# An antibody Fv against a Listeria VRR-NUC domain-containing protein

Target sequence: MLEKDIESYLKGKVEKHGGVYLKFTSPGNSGVPDRLVILRRRTIYVELKKPGETLRPKQEYWAKKLRKLGHTVYVIDSKWQVDAFIKNEVLRK

Starting Fv: VH: QVQLQESGPGLVKPSQTLSLTCSFSGFSIDSIDFGAGWIRQPSGKGLEWLAHIFDTDATLYNPSLKSRLTISKDTSKNQVSLKITSVTAADTAVYFCAHAPIPGSYFAYWGQGTLVTVSS VL: DIQMTQSTSSLSASVGDRVTITCRASQSVDGYLNWYQQKPGKAVKLLIYYASRLQSGVPSRFSGSGSGTDYTLTISSLQQEDFATYFCQQAEGVPATFGQGTKLEIK

Predicted complex (target, then binder):
Amino acid sequence: MLEKDIESYLKGKVEKHGGVYLKFTSPGNSGVPDRLVILRRRTIYVELKKPGETLRPKQEYWAKKLRKLGHTVYVIDSKWQVDAFIKNEVLRK
Amino acid sequence: QVQLQESGPGLVKPSQTLSLTCSFSGFSIDSIDFGAGWIRQPSGKGLEWLAHIFDTDATLYNPSLKSRLTISKDTSKNQVSLKITSVTAADTAVYFCAHAPIPGSYFAYWGQGTLVTVSS
Amino acid sequence: DIQMTQSTSSLSASVGDRVTITCRASQSVDGYLNWYQQKPGKAVKLLIYYASRLQSGVPSRFSGSGSGTDYTLTISSLQQEDFATYFCQQAEGVPATFGQGTKLEIK
């Protein structure tokens, strides 16, 4: 399964529930999470990985830094993790 | 390296709540690559996945049992817990906890299991 | 739910044999297929993840292959310590589901 297939599944689910799905880049800051999911009064960072890939050191650094500042960061490499994300963040009451 | 150990009551009476604890050593469950699941195996039968918890506290439950299941973690104790309410004889099984590293959907390291018998 | 079928419940073989164990899913699992080894009184051991990737510390005589609905675990030269039950497990859909197991017996 390609990263694009996981992305299509995630994007579709987010948009189905009224969220905004954006690509995120920060020139000069390698390793930032590569996607944003914007929900009512919340912005969530998402790092998409190919199945079985682990975080690179720069990606781990940024994920930890953002979490320390109170932001939510998900690392997703499967539809299983997308389902967990949607259940717990998008369908959150 | 990573080691998991289940702890449970051994014997539980029908209608009670079954509480299980999984202690991690050699790995901090406060890590960004943390994931864990509970799997059970009734005697002479196959493995049944019960629940999963991620580093973000996101959870997934087996739909066939989800109203009865609660998975949680306690990072200060480096432990994951499972509760199953309203147990019956069908809940008699060996219960395993397992580490599922992110970004994966596989159970890389398992505990040895703990037998729980539901009997009056 | 995605059902996982291991058509052989028990298989006998001799040390040195090449052994294959098969697993079929009721629908495509897109390579989200893992293999485990279970011995009595021991923790379950991951062998193969994502269809073909060898877990750290697992001997290279173990390999996995397949795609879509059909997957295999191969032991290229069976050793005495490989006497165990082998399970496949899919993680494409929730709930995760396991095959019923294939018990490998040494002749």
């Amino acid at each position: 399964m390609l990263e694009k297939d996981i992305e299509s599944y995630l994007k579709g689910k987010v948009e189905k529930h009224g969220g905004v799905y954006l690509k995120f880049t920060s020139p000069g800051n390698s390793g930032v999470p590569d996607r944003l999911v914007i929900l009512r009064r919340r912005t969530i960072y998402v790092e998409l990985k190919k199945p079985g890939e682990t975080l690179r050191p720069k990606q781990e650094y940024w994920a930890k830094k953002l979490r320390k500042l109170g932001h939510t960061v998900y690392v997703i490499d499967s539809k299983w993790q997308v389902d967990a994300f949607i259940k717990n963040e998008v369908l959150r009451k | 390296q990573v080691q998991l150990q289940e702890s449970g009551p051994g014997l539980v009476k029908p209608s009670q709540t079954l509480s299980l604890t999984c202690s991690f050593s050699g790995f901090s469950i406060d890590s960004i690559d943390f994931g864990a699941g509970w799997i059970r195996q009734p005697s002479g039968k196959g493995l049944e996945w019960l629940a999963h918890i991620f580093d973000t506290d996101a959870t997934l439950y087996n739909p066939s049992l989800k109203s009865r299941l609660t998975i949680s973690k306690d990072t200060s104790k480096n432990q994951v817990s499972l509760k199953i309410t309203s147990v019956t004889a069908a809940d008699t099984a060996v219960y395993f906890c397992a580490h599922a590293p992110i970004p994966g959907s596989y159970f890389a390291y398992w505990g040895q299991g703990t037998l729980v018998t539901v009997s009056s | 739910d995605i059902q996982m079928t291991q058509s052989t419940s028990s298989l006998s073989a001799s040390v040195g044999d090449r052994v294959t164990i098969t697993c079929r899913a009721s629908q495509s699992v897109d390579g989200y297929l893992n293999w485990y080894q279970q011995k009595p009184g021991k923790a379950v051991k991951l062998l193969i993840y994502y269809a073909s990737r060898l877990q750290s510390g697992v001997p290279s005589r173990f390999s996995g292959s397949g795609s879509g609905t059909d997957y295999t675990l191969t032991i290229s030269s069976l050793q005495q310590e490989d006497f165990a039950t082998y399970f496949c497990q899919q993680a494409e859909g929730v709930p995760a589901t396991f095959g019923q197991g294939t018990k490998l017996e040494i002749k």

The site on this VRR-NUC protein includes a helix bearing Arg67, a strand bearing Tyr74, loops around Pro51 and Asp77, and a helix bearing Lys79 and Trp80. Antibody residues are marked heavy or light; all others are the target's. Numbering is sequential along each chain.

Structures and outcomes alike come from comparing computer predictions, not from measurement. Each trial edits the parent, the best design so far.

## Heavy CDR2 and light CDR3 along the Trp80 helix

Trial 1 puts leucine in place of heavy Asp57, which grazes Asn88, and valine in place of heavy Ala58, which rests against Tyr74, Ala84 and Asn88. The pair is predicted to impair binding severely. No reliable pose emerges, so crowding by valine is only a possibility.

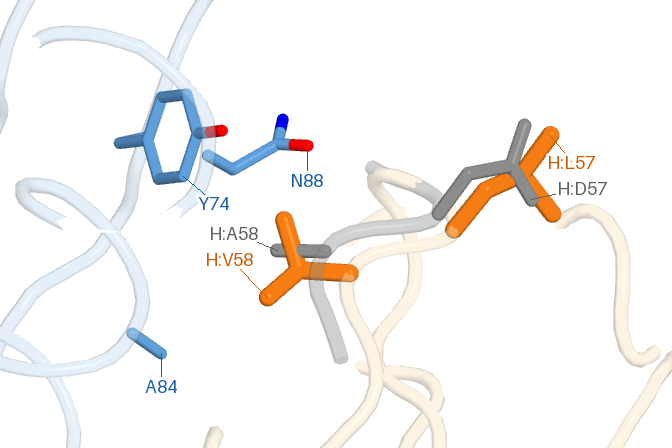
Heavy Leu57 and Val58 with Tyr74, Ala84 and Asn88; old side chains are gray, new ones orange and target residues blue. Throughout, dashed lines are the polar contacts of just the one model drawn; the text counts only contacts that most of the models share.

Trial 2 tests arginine in place of heavy Phe54, which contacts Gln81 and Ala84, and glycine in place of light Ala96, which contacts Trp80. Predicted binding hardly moves, and the parent stays. Arginine lies against Tyr74 and hydrogen-bonds to Gln81 and the Val75 backbone, while glycine scarcely reaches Trp80. Gains and losses may cancel.

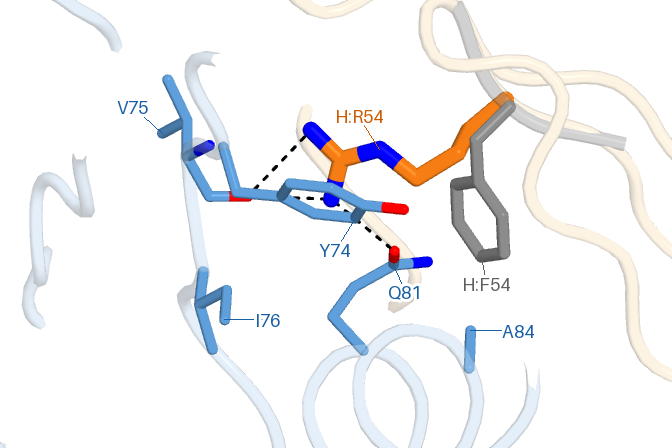
Arginine in place of heavy Phe54, with Tyr74, Val75 and Gln81.

Trial 3 brings glycine in place of heavy Asp33, which has no stable target contact, and serine in place of light Val94, which leans on Trp80. Together they are predicted to improve binding, and both carry forward. Glycine likewise lacks a steady partner and serine only brushes Trp80 and Asp83, but heavy Ile32 now reaches Lys64. A more flexible heavy CDR1 may settle better, though neither edit is tested alone.

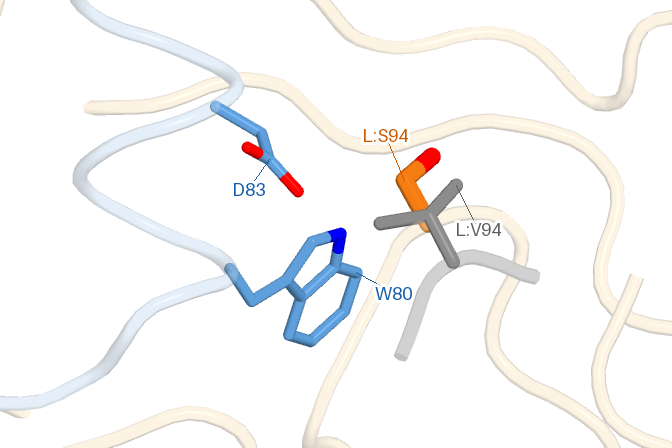
Serine in place of light Val94, with Trp80 and Asp83.

## From the Pro51 loop to Trp80 and Tyr74

Trial 4 puts tyrosine in place of heavy Ser105, which sits against Trp80, and leucine in place of light Ala91, which grazes it. Predicted binding is essentially unchanged, so neither is kept. Tyrosine covers Pro51, Gly52, Asp77 and Ser78, and leucine meets Trp80. However, light Tyr50 loses its Gly52 contact and Asp77 hydrogen bond, suggesting that one tyrosine merely displaces another.

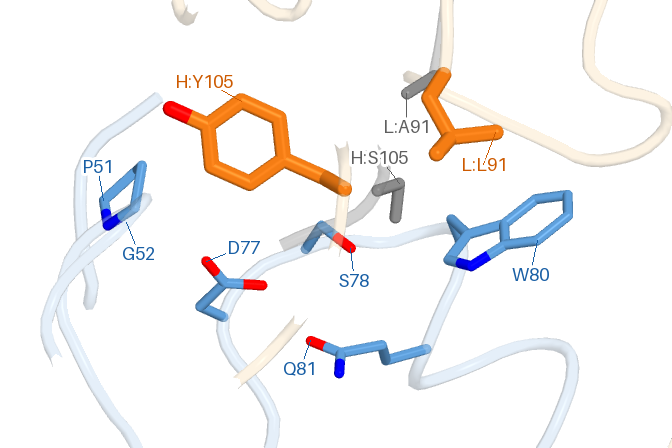
Heavy Tyr105 and light Leu91, with Pro51, Asp77 and Trp80.

Trial 5 tests leucine in place of heavy Ala58, which contacts Tyr74 and Asn88, and tryptophan in place of light Tyr50, which covers Pro51 and Gly52 and hydrogen-bonds to Asp77. This is predicted to impair binding greatly, and no dependable pose results. Both trials that enlarge heavy Ala58 end this way, hinting at a tight space, although each includes another edit.

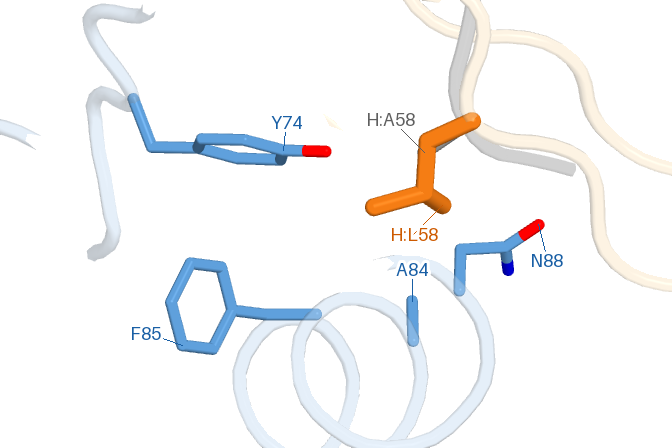
Leucine in place of heavy Ala58, with Tyr74, Ala84 and Asn88.

Trial 6 puts asparagine in place of light Arg53, which hydrogen-bonds to the Pro51 backbone, and leucine in place of light Gly93, which skims Trp80. The combination is predicted to improve binding and becomes the parent. Asparagine makes no lasting contact, and leucine only brushes Tyr9, Lys79, Trp80 and Asp83. Elsewhere, heavy Phe54 gains packing against Trp80 and light Tyr50 against Asp77, so the benefit may be indirect.

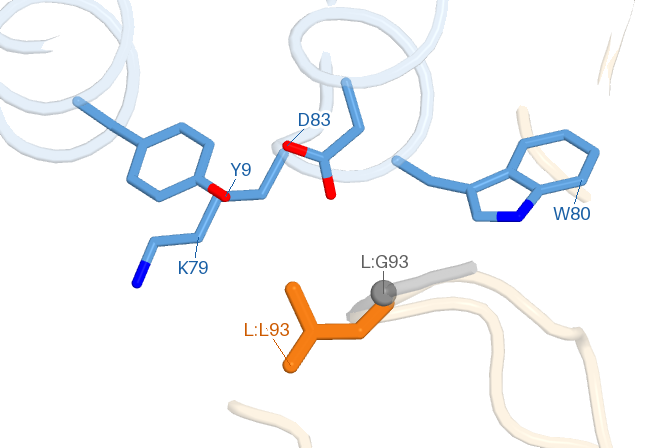
Leucine in place of light Gly93, with Tyr9, Lys79, Trp80 and Asp83.

Trial 7 makes one edit, leucine in place of light Ala96, now only marginally in contact with Trp80. It is predicted to improve binding and is kept. Leucine presses against Trp80 as heavy Trp49 loses that contact. New hydrogen bonds join the heavy Gly104 backbone to Gln81, and heavy Ser105 to Asp77 and Trp80. The larger nonpolar side chain probably fills space beside the indole ring that alanine or glycine leaves open.

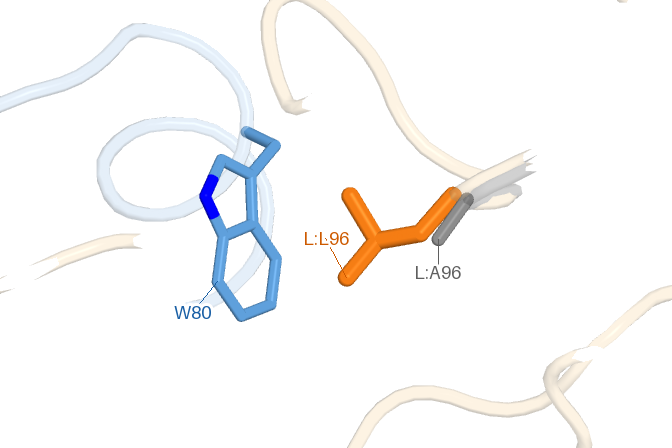
Leucine in place of light Ala96, with Trp80.

## Polar contacts around Arg67, Tyr74 and Lys79

Trial 8 puts phenylalanine in place of heavy Asp55, a salt-bridge partner of Arg67, and leucine in place of light Tyr32, which covers Pro51, Asp77 and Ser78 and hydrogen-bonds to the Asp77 backbone. The edits are predicted to impair binding sharply. Phenylalanine lies against Arg67 and Val75, leucine retains only Pro51, and heavy Thr56 loses its hydrogen bond to Tyr74. Contacts gained elsewhere apparently cannot repay the lost polar pairings.

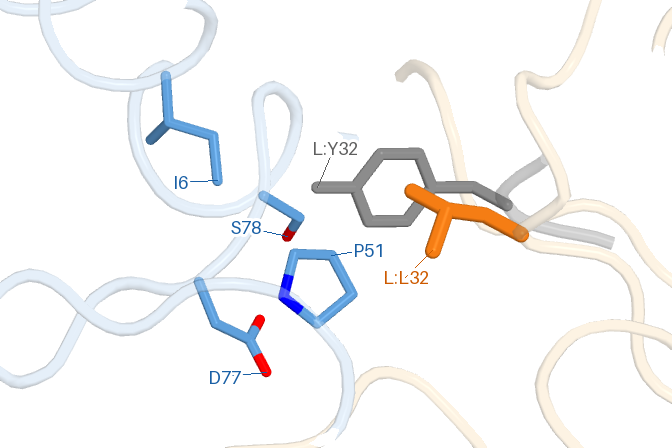
Leucine in place of light Tyr32, with Pro51, Asp77 and Ser78.

Trial 9 tests asparagine in place of heavy Ser105, which hydrogen-bonds to Asp77, Ser78, Trp80 and Gln81, and tyrosine in place of light Glu92, which forms a salt bridge with Lys79. Impaired binding is predicted. Asparagine keeps only the Asp77 and Ser78 bonds. Tyrosine contacts and hydrogen-bonds to Lys79 but has no charge to pair with it. Either loss could be responsible.

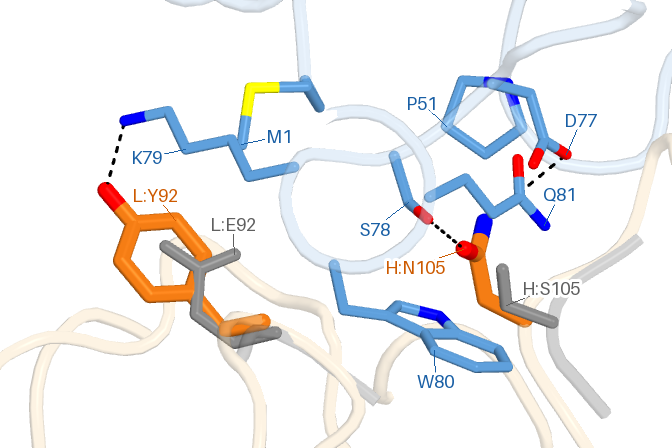
Heavy Asn105 and light Tyr92, with Asp77, Ser78, Lys79 and Trp80.

Trial 10 puts alanine in place of heavy Thr56, which contacts Thr72 and hydrogen-bonds to Tyr74, and serine in place of light Ala91, which skims Ser78 and Trp80. The pair is predicted to impair binding. Serine's contacts stay faint, while alanine still touches Tyr74 but loses the hydrogen bond and Thr72. Those losses seem the likelier cause.

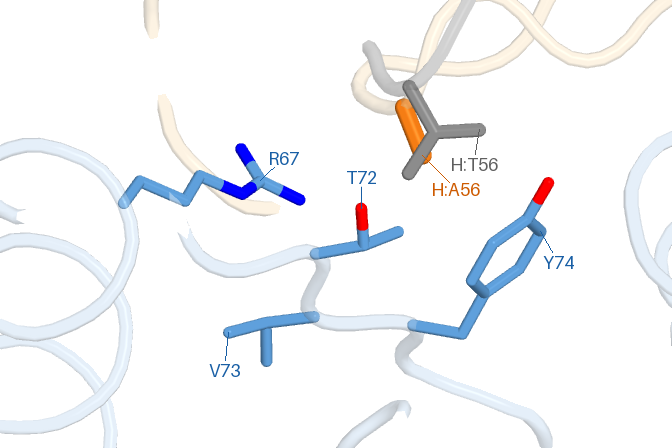
Alanine in place of heavy Thr56, with Thr72 and Tyr74.

## The faces of the Trp80 and Arg67 helices

Trial 11 brings tryptophan in place of heavy Leu60, which rests on Trp80 and Ala84, and aspartate in place of light Glu92, the partner of Lys79. The prediction is impaired binding. Tryptophan adds contacts with Asp83 and Lys87, but the heavy Thr59 backbone loses its bond to Lys87. Aspartate preserves a backbone hydrogen bond with Trp80 but not the salt bridge, probably because it is too short.

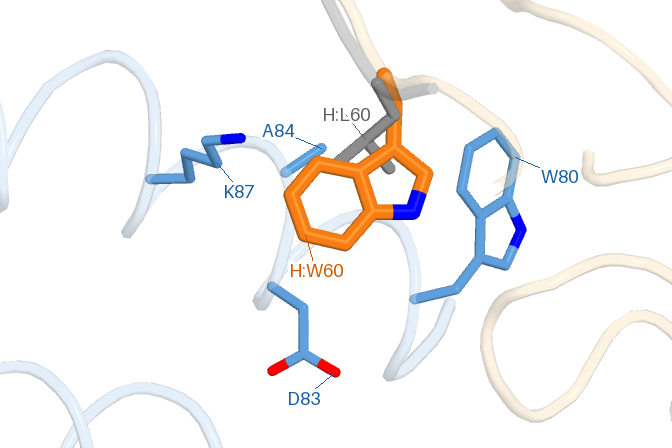
Tryptophan in place of heavy Leu60, with Trp80, Asp83, Ala84 and Lys87.

Trial 12 combines tryptophan in place of heavy Leu60 with lysine in place of heavy Ile32, which nestles among Leu55, Ala63, Lys64 and Arg67. This is predicted to impair binding severely. Tryptophan keeps leucine's contacts with Trp80 and Ala84, but lysine merely grazes Leu55, and the bridge from heavy Asp55 to Arg67 disappears. The steeper drop than in trial 11 suggests that a positive charge suits this nonpolar patch with basic neighbors poorly.

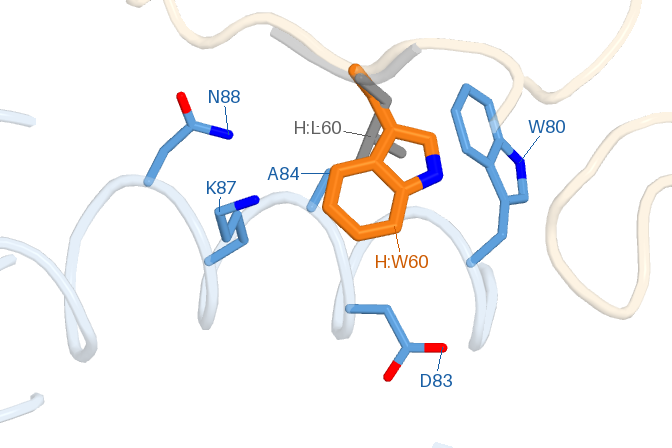
Tryptophan in place of heavy Leu60, with Trp80, Ala84 and Asn88.

Trial 13 puts tyrosine in place of heavy Asp55, the partner of Arg67, and tyrosine in place of light Leu93, which brushes Tyr9, Lys79, Trp80 and Asp83. Together they are predicted to impair binding. Heavy Tyr55 lies against Arg67 and hydrogen-bonds to the Val73 and Val75 backbones, while light Tyr93 meets Lys79. As in trial 8, a ring seems a poor substitute for the negative charge.

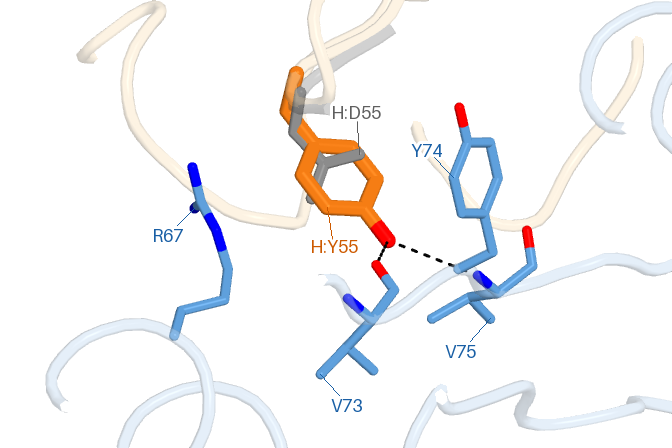
Tyrosine in place of heavy Asp55, with Arg67, Val73 and Val75.

Trial 14 tests leucine in place of heavy His52, which sits against Trp80. This single edit is predicted to impair binding greatly. Leucine still contacts Trp80 and other contacts are gained, so the contacts do not explain the drop. Histidine's flat shape or polarity may matter.

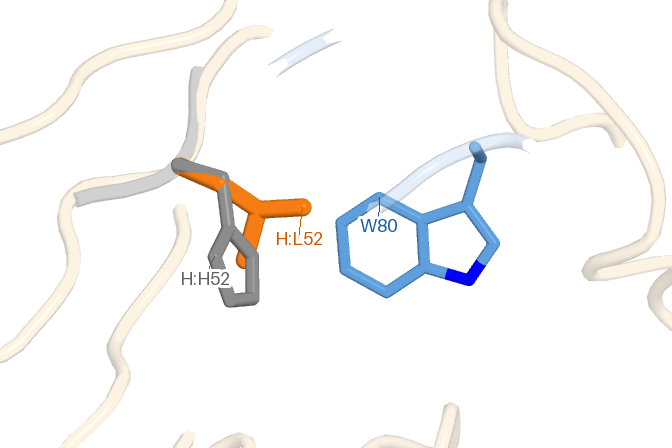
Leucine in place of heavy His52, with Trp80.

Trial 15 puts valine in place of heavy Ile32, which contacts Leu55, Ala63, Lys64 and Arg67. Predicted binding is about the same, and the parent stays. Valine reaches the same residues, so a slightly smaller branched side chain appears sufficient.

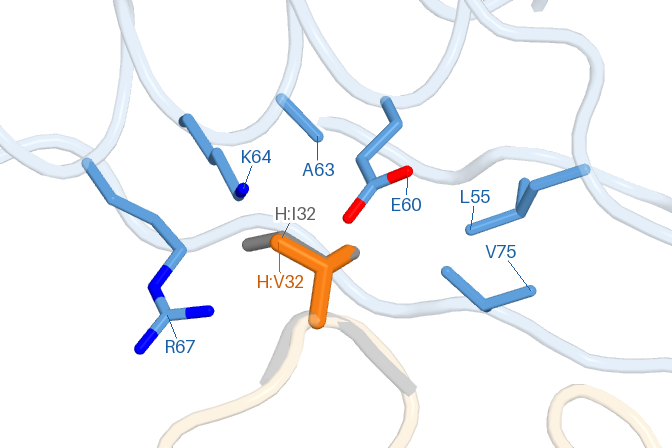
Valine in place of heavy Ile32, with Leu55, Ala63, Lys64 and Arg67.

## The whole interface

The best design comes from trial 7 and is predicted to bind far better than the start. It carries heavy Gly33 and, in the light chain, Asn53, Leu93, Ser94 and Leu96.

Its sequence: VH: QVQLQESGPGLVKPSQTLSLTCSFSGFSIDSIGFGAGWIRQPSGKGLEWLAHIFDTDATLYNPSLKSRLTISKDTSKNQVSLKITSVTAADTAVYFCAHAPIPGSYFAYWGQGTLVTVSS VL: DIQMTQSTSSLSASVGDRVTITCRASQSVDGYLNWYQQKPGKAVKLLIYYASNLQSGVPSRFSGSGSGTDYTLTISSLQQEDFATYFCQQAELSPLTFGQGTKLEIK

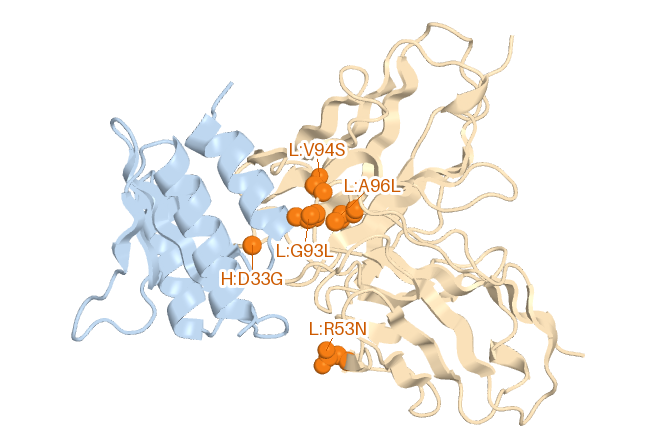
The final complex, with the target pale blue, the binder pale orange and side chains that differ from the start as orange spheres.

The predictions favor surrounding Trp80 with light Leu96 and heavy His52, the two preferences shown by single edits, alongside heavy Phe54 and heavy Leu60. Heavy position 32 suits a branched nonpolar residue, either isoleucine or valine.

Paired edits give less certain support to acids that reach Arg67 and Lys79 (heavy Asp55 and light Glu92), small hydroxyl-bearing residues at heavy positions 56 and 105, and light Tyr32 over Pro51 and Asp77. The predictions argue against bulk at heavy position 58, lysine at heavy position 32, leucine at heavy position 52, and trading either salt bridge for an aromatic contact.